# Fitting a nanobody to the strands of PqqD

The surface this nanobody covers is built mostly from beta strands, with a hydrophobic patch, an accessible stretch of backbone and helical residues at its margins. It belongs to pyrroloquinoline quinone biosynthesis protein PqqD from Paenibacillus wynnii.

Target sequence: MIISDKIKRKPGLDLTQMDGEWILLDADLCVVTRLNETGGRIVELLDQELTPGELAERLASEYEITLEQAQADLKRYLSTLSEAGLLDKRYEG

Starting nanobody: QVQLQESGGGLVQAGGSLRLSCAASGSTSRIAFTGWYRQAPGKEREFVAGIWSNGNTLYADSVKGRFTISRDNDTVYLQMNSLKPEDTAVYYCAAALLYDAETGIPENYWGQGTQVTVSS

All structures and binding effects here are computed, not measured. Residues are numbered sequentially along each chain, without an antibody numbering scheme.

The binder's CDR1 and CDR2 loops cover target Met18, Ile23, Leu25 and Val32, while its CDR3 loop follows the target from Leu29 to Asn36. Each variant is made from the best design so far, called the parent.

## CDR3 and the hydrophobic patch

The F33I, A96G, L97M, Y99F variant shows essentially unchanged predicted binding, so the parent stays. Binder Ile33 covers target Leu25 and Val32 as phenylalanine did, and Met97 remains peripheral. Binder Gly96 gives up most of alanine's packing, while Phe99 keeps its backbone hydrogen bonds and adds contact with target Val31 and Val32. Losses and gains may cancel.

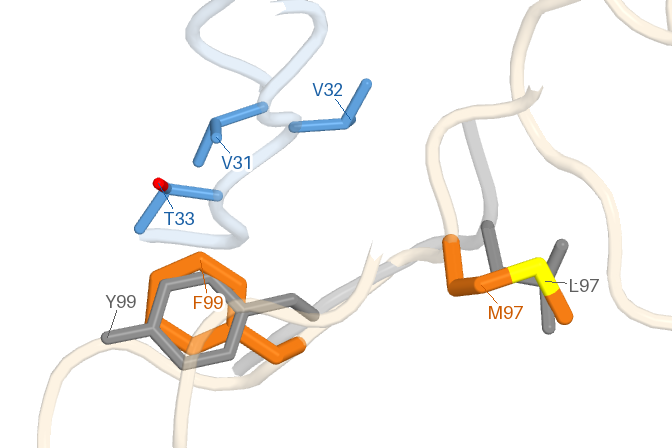
Y99F and L97M beside target Val31, Val32 and Thr33, with old side chains gray, new ones orange and target residues blue. Only one of the repeated predictions is pictured each time, with dashes for its possible hydrogen bonds; the discussion ignores those that don't recur across predictions.

With L58I, A94I, L97E and Y99T, the nanobody is predicted to bind about as tightly as the parent, which is retained. Binder Ile58 settles against target Asp14, Ile94 still meets target Cys30, and Glu97 hardly engages. Binder Thr99 loses tyrosine's contact with target Thr33 but keeps the backbone hydrogen bonds, which need no aromatic ring.

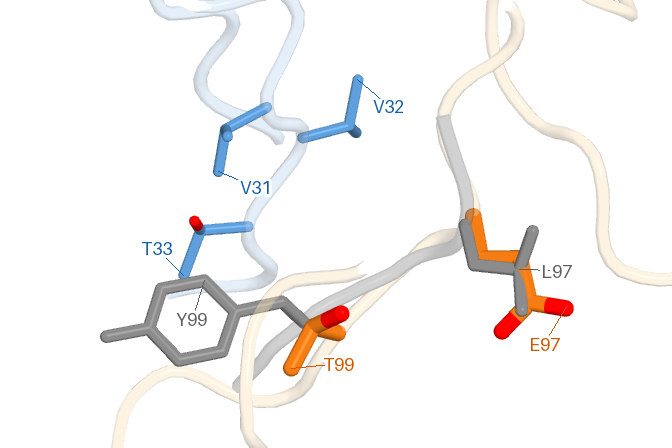
Y99T and L97E near target Val31, Val32 and Thr33.

The binder with F33P, D100S, A101P and N108Y is expected to bind far less avidly than the parent. No reliable pose emerges, so only the old contacts offer clues. Serine removes the charge that binder Asp100 pairs with target Arg34, and proline at 101 lacks a backbone NH for hydrogen bonding. Losing the binder's Phe33 ring could also contribute.

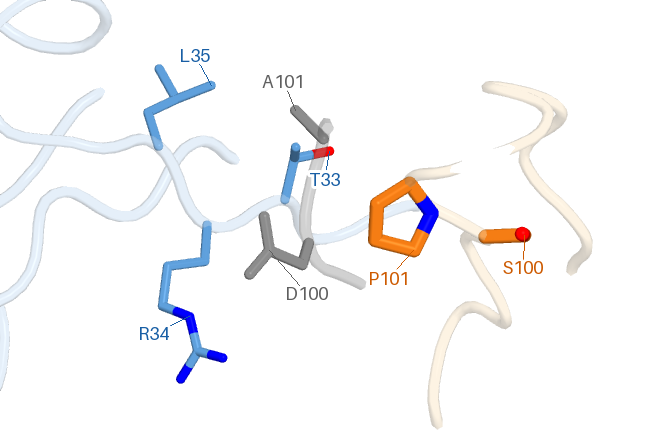
A101P and D100S laid onto the parent's pose, with target Thr33, Arg34 and Leu35.

The W52D, N54M, A96N, L98Y variant shows greatly reduced predicted binding and cannot be placed with confidence. In the parent, Trp52 spreads across target Met18, Ile23, Leu25 and Val32, with binder Asn54 also against that methionine. A small, charged aspartate seems a poor match for this greasy surface, although the other changes may share the blame.

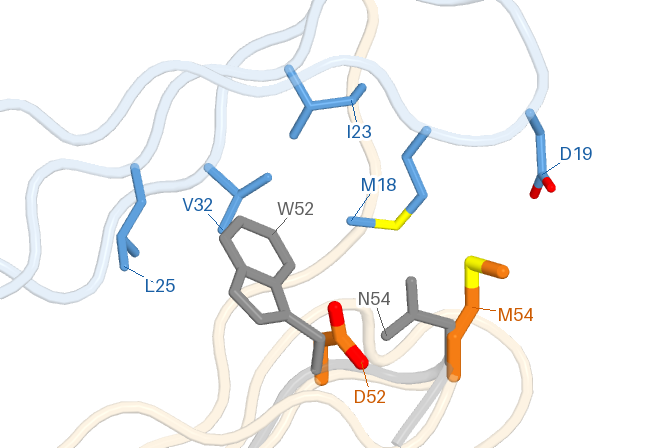
W52D and N54M overlaid on the parent's pose, with target Met18, Ile23, Leu25 and Val32.

## Along the target strand

With L97N alone, the nanobody is modelled to bind about as tightly as the parent, and the change is not kept. Leucine and asparagine both only graze target Val32, which probably explains why polarity matters so little here.

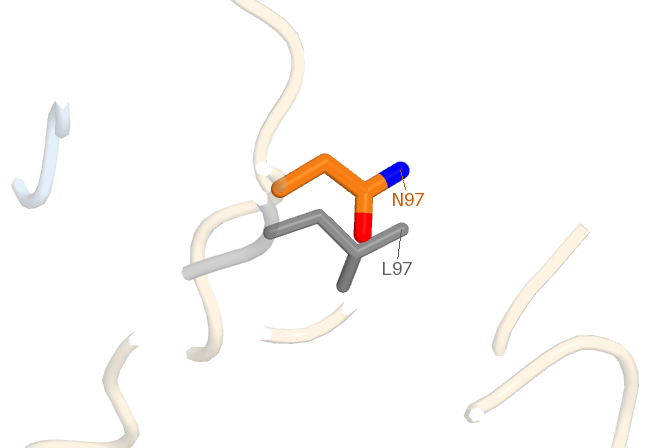
L97N, with no target residue close enough to be drawn.

The binder with L98G is expected to bind about as avidly as the parent, which stays in place. Glycine gives up leucine's packing against target Ile23 and Arg34, and that arginine loses its bonds to binder Asp100 and Ala101. New contacts may compensate, including a backbone hydrogen bond from binder Leu97 to the same arginine and packing between binder Tyr99 and target Ala84.

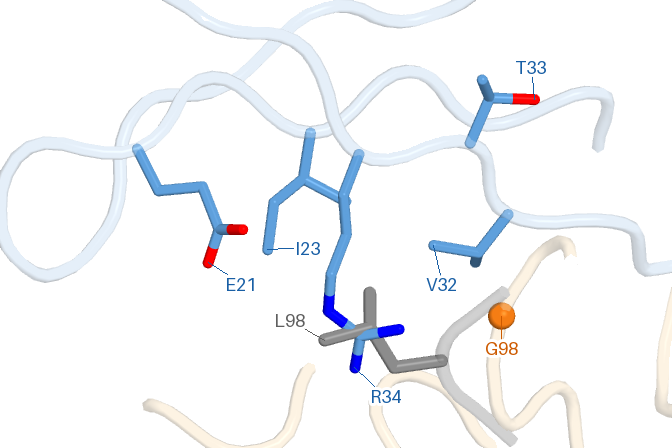
L98G beside target Ile23, Val32, Thr33 and Arg34.

The A101V variant shows improved predicted binding and becomes the parent. Alanine offers just a backbone hydrogen bond with target Arg34. Valine keeps it and also nestles against target Thr33, Leu35 and Thr80, so its extra methyl groups plausibly fill a hollow between strand and helix. Next door, binder Glu102 trades a hydrogen bond to target Asn36 for a salt bridge with target Arg76.

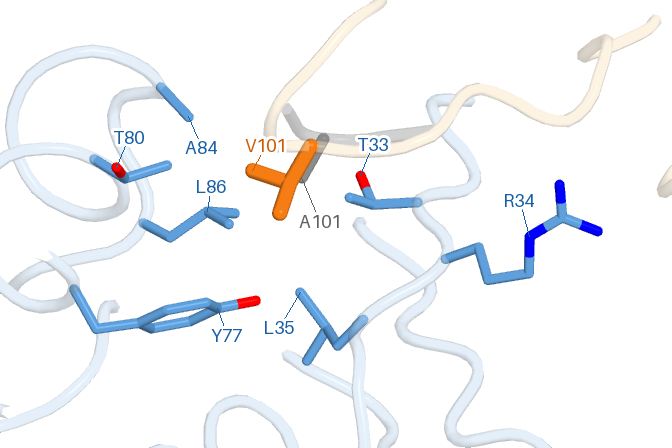
A101V among target Thr33, Arg34, Leu35, Tyr77 and Thr80.

With A96G, the nanobody is computed to bind about as tightly as its new parent, so alanine stays. Removing the methyl group reduces packing on target Cys30, Val31 and Val32 to glancing contact, and the salt bridge from binder Glu102 disappears. Neither interaction appears essential.

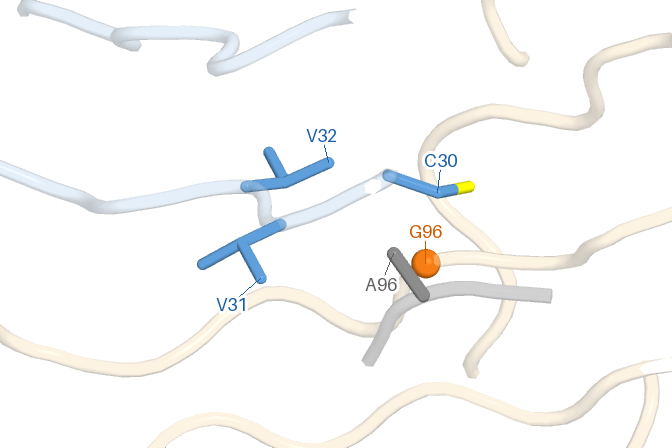
A96G opposite target Cys30, Val31 and Val32.

## The base of CDR3

The binder with N56D, L97I, P106T and N108S is expected to bind more avidly than the parent, and all four changes carry forward. Binder Asp56 has no stable partner, Ile97 remains marginal, and Thr106 rests on target Val31 as proline did. Binder Ser108 keeps the hydrogen bond to the backbone of target Cys30 but drops the one to Leu29. Binder Tyr99 also loses its backbone bond with target Val32. These contacts do not explain the gain, and no single change can claim it.

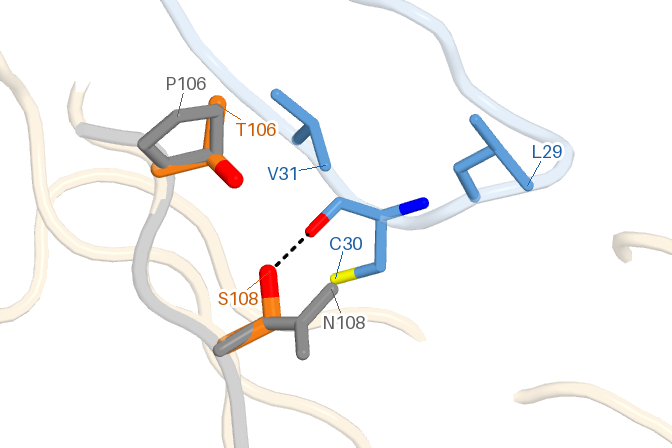
N108S and P106T beside target Leu29, Cys30 and Val31.

The F33Y, A96V, Y99Q, S108V variant shows sharply reduced predicted binding. The pose shifts: binder Tyr33 no longer reaches target Val32, and binder Val96 loses target Cys30 and Val31. Binder Gln99 retains a hydrogen bond to target Arg34, but valine at 108 has no hydroxyl to offer the backbone of target Cys30. Crowding and the missing polar contact may both matter.

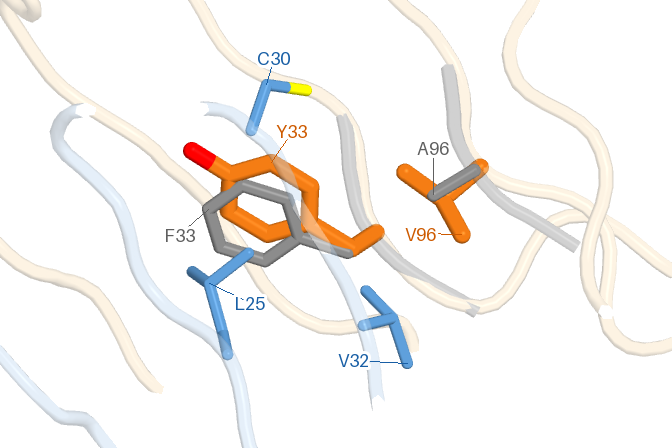
A96V and F33Y with target Leu25, Cys30 and Val32, the parent laid onto the new pose.

With A96K, Y99R, D100G and S108N, the nanobody is predicted to bind far less tightly than the parent. Its placement is uncertain. Lysine puts a long, charged chain where alanine lies against target Cys30, Val31 and Val32. The changes at 99 and 100 also turn the local charge from negative to positive beside target Arg34, which could repel it.

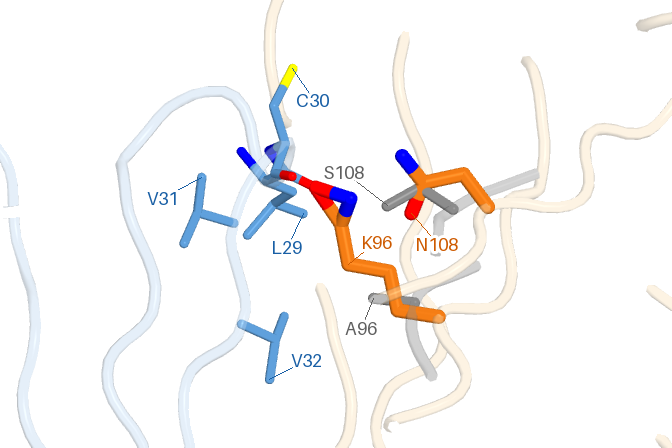
A96K and S108N with target Leu29, Cys30, Val31 and Val32.

## Around the target's Arg34

The binder with V101P is expected to bind less avidly than the parent. Proline touches target Arg34 but loses valine's backbone hydrogen bond to it, along with the packing on target Thr33, Leu35 and Thr80. Binder Tyr99 and Asp100 lose their bonds to the arginine too, suggesting that the rigid ring disturbs this whole stretch of loop.

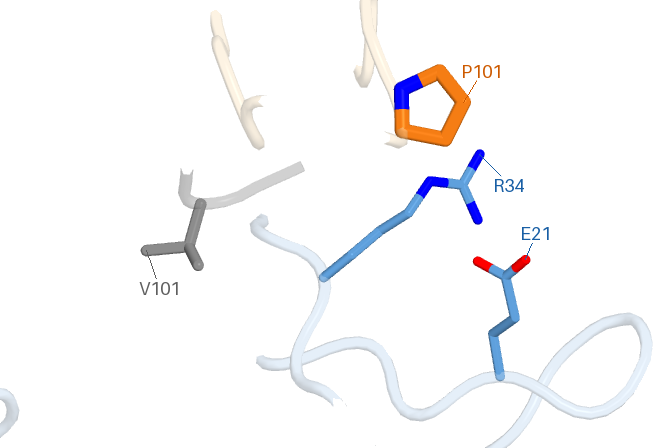
V101P with target Glu21 and Arg34, the parent laid onto the new pose.

The L58V, L98G, D100A, T106F variant shows much weaker predicted binding. Binder position 58 stays at the fringe, and Phe106 still meets target Val31. Glycine at 98, however, sheds the packing on target Ile23 and Val32 through Arg34, while alanine at 100 cannot form the salt bridge. Removing both supports from the arginine is a plausible cause.

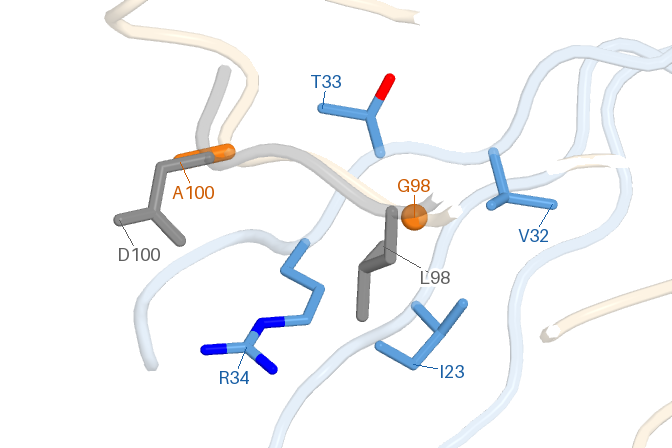
L98G and D100A near target Ile23, Val32, Thr33 and Arg34.

## The centre and rim of the interface

With A96I, the nanobody is modelled to bind less tightly than the parent. Isoleucine contacts target Cys30, Val31 and Val32 just as alanine does, but the pose moves. Binder Phe33 and Leu98 come away from target Val32, and binder Ala94 from target Cys30. The larger, branched side chain seems to act as a wedge.

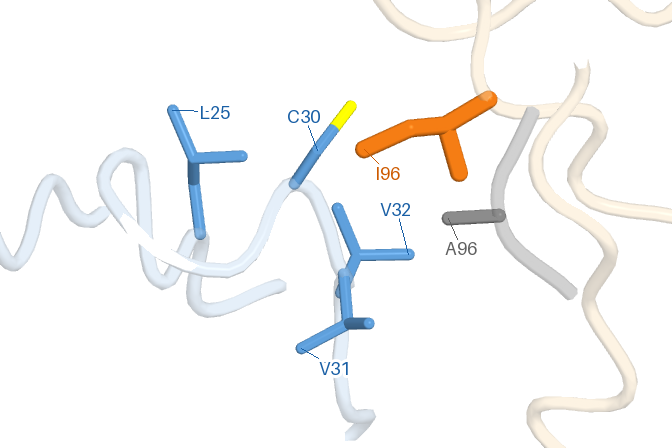
A96I against target Leu25, Cys30, Val31 and Val32.

The binder with L58V is expected to bind about as avidly as the parent, and leucine is retained. That leucine only brushes target Asp14 and Leu25, and the shorter valine makes no lasting contact, so there is apparently little to lose.

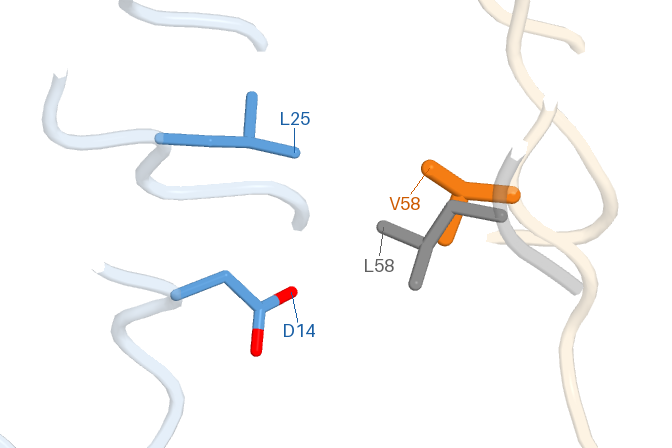
L58V near target Asp14 and Leu25.

The F33A, N54D, Y99W, D100G variant shows a large drop in predicted binding, with no dependable pose. It removes the ring covering target Leu25 and Val32, places a charge near target Met18, and deletes the acid paired with target Arg34. Any of these, or the bulkier tryptophan, might be responsible.

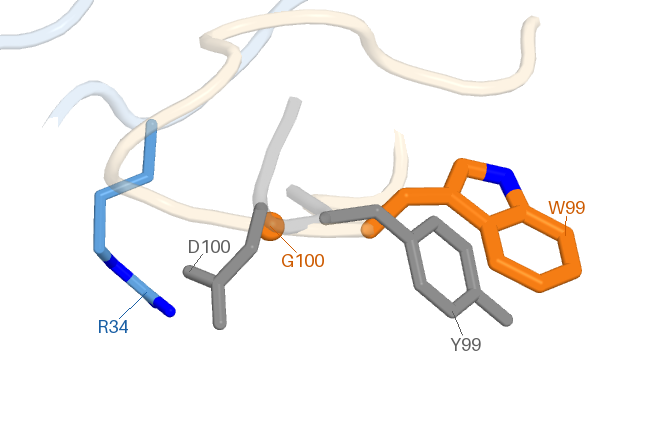
Y99W and D100G laid onto the parent's pose beside target Arg34.

With L98G, now made in the current parent, the nanobody is predicted to bind less tightly. Here leucine lies against target Ile23, Val32, Thr33 and Arg34, and glycine preserves little of that. The binder's Asp100 salt bridge goes, and its Phe33 and Trp52 both leave target Val32. The same change is neutral in the starting design, perhaps because leucine packs less widely there and a replacement backbone bond forms.

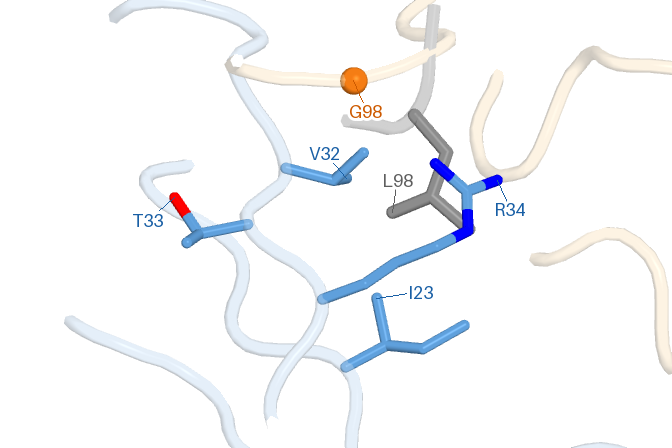
L98G with target Ile23, Val32, Thr33 and Arg34.

The binder with L58K, A94V, A96M and Y99M is expected to bind far less avidly than the parent. Yet binder Lys58 gains a salt bridge with target Asp14, Met96 reaches target Leu25, and Met99 adds a backbone bond with target Val32. Against that, binder positions 33, 94 and 101 lose target Val32, Cys30 and Thr33, respectively. Bulk at 94 and 96 may spoil the fit, though the contacts alone do not explain so large a decline.

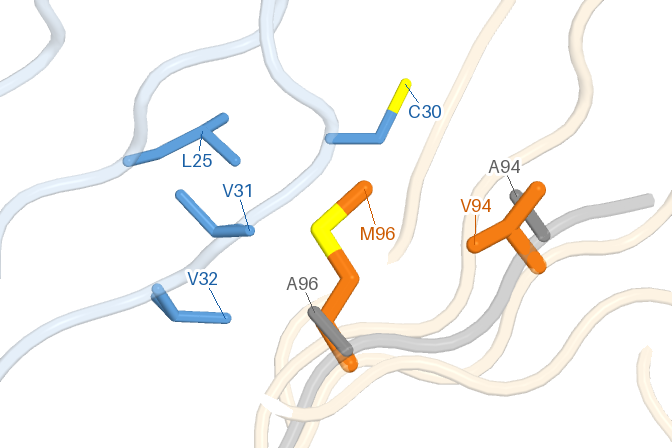
A96M and A94V beside target Leu25, Cys30, Val31 and Val32.

## The whole interface

The best design carries A101V together with N56D, L97I, P106T and N108S. It is predicted to bind far better than the starting nanobody, with a confidently modelled interface.

Final nanobody: QVQLQESGGGLVQAGGSLRLSCAASGSTSRIAFTGWYRQAPGKEREFVAGIWSNGDTLYADSVKGRFTISRDNDTVYLQMNSLKPEDTAVYYCAAAILYDVETGITESYWGQGTQVTVSS

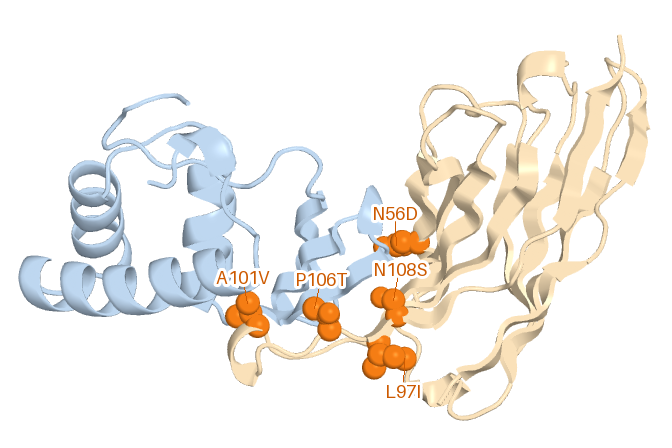
The final complex, with the target pale blue, the binder pale orange and side chains that differ from the start as orange spheres.

The predictions favor a CDR3 that pairs its backbone with target Arg34 and packs hydrophobic side chains on either side. The clearest case is binder Val101, which is preferred over alanine and proline and reaches target Thr33, Leu35 and Thr80. Binder Leu98 also matters in the final setting. An acid at 100 looks worth keeping, although it is never changed alone and its salt bridge is lost once without cost.

Over the hydrophobic patch, the favored design keeps binder Phe33 and Trp52, with isoleucine tolerated at 33 in one combination. Binder position 96 does best small, as alanine or glycine, and serine or asparagine at 108 can hydrogen bond to the backbone of target Cys30. Binder positions 58, 97 and 99 accept some variety.

The predictions argue against bulk at binder position 96, proline at 101 and stripping away the side chains around target Arg34. More tentatively, they also disfavor placing charge on the hydrophobic patch.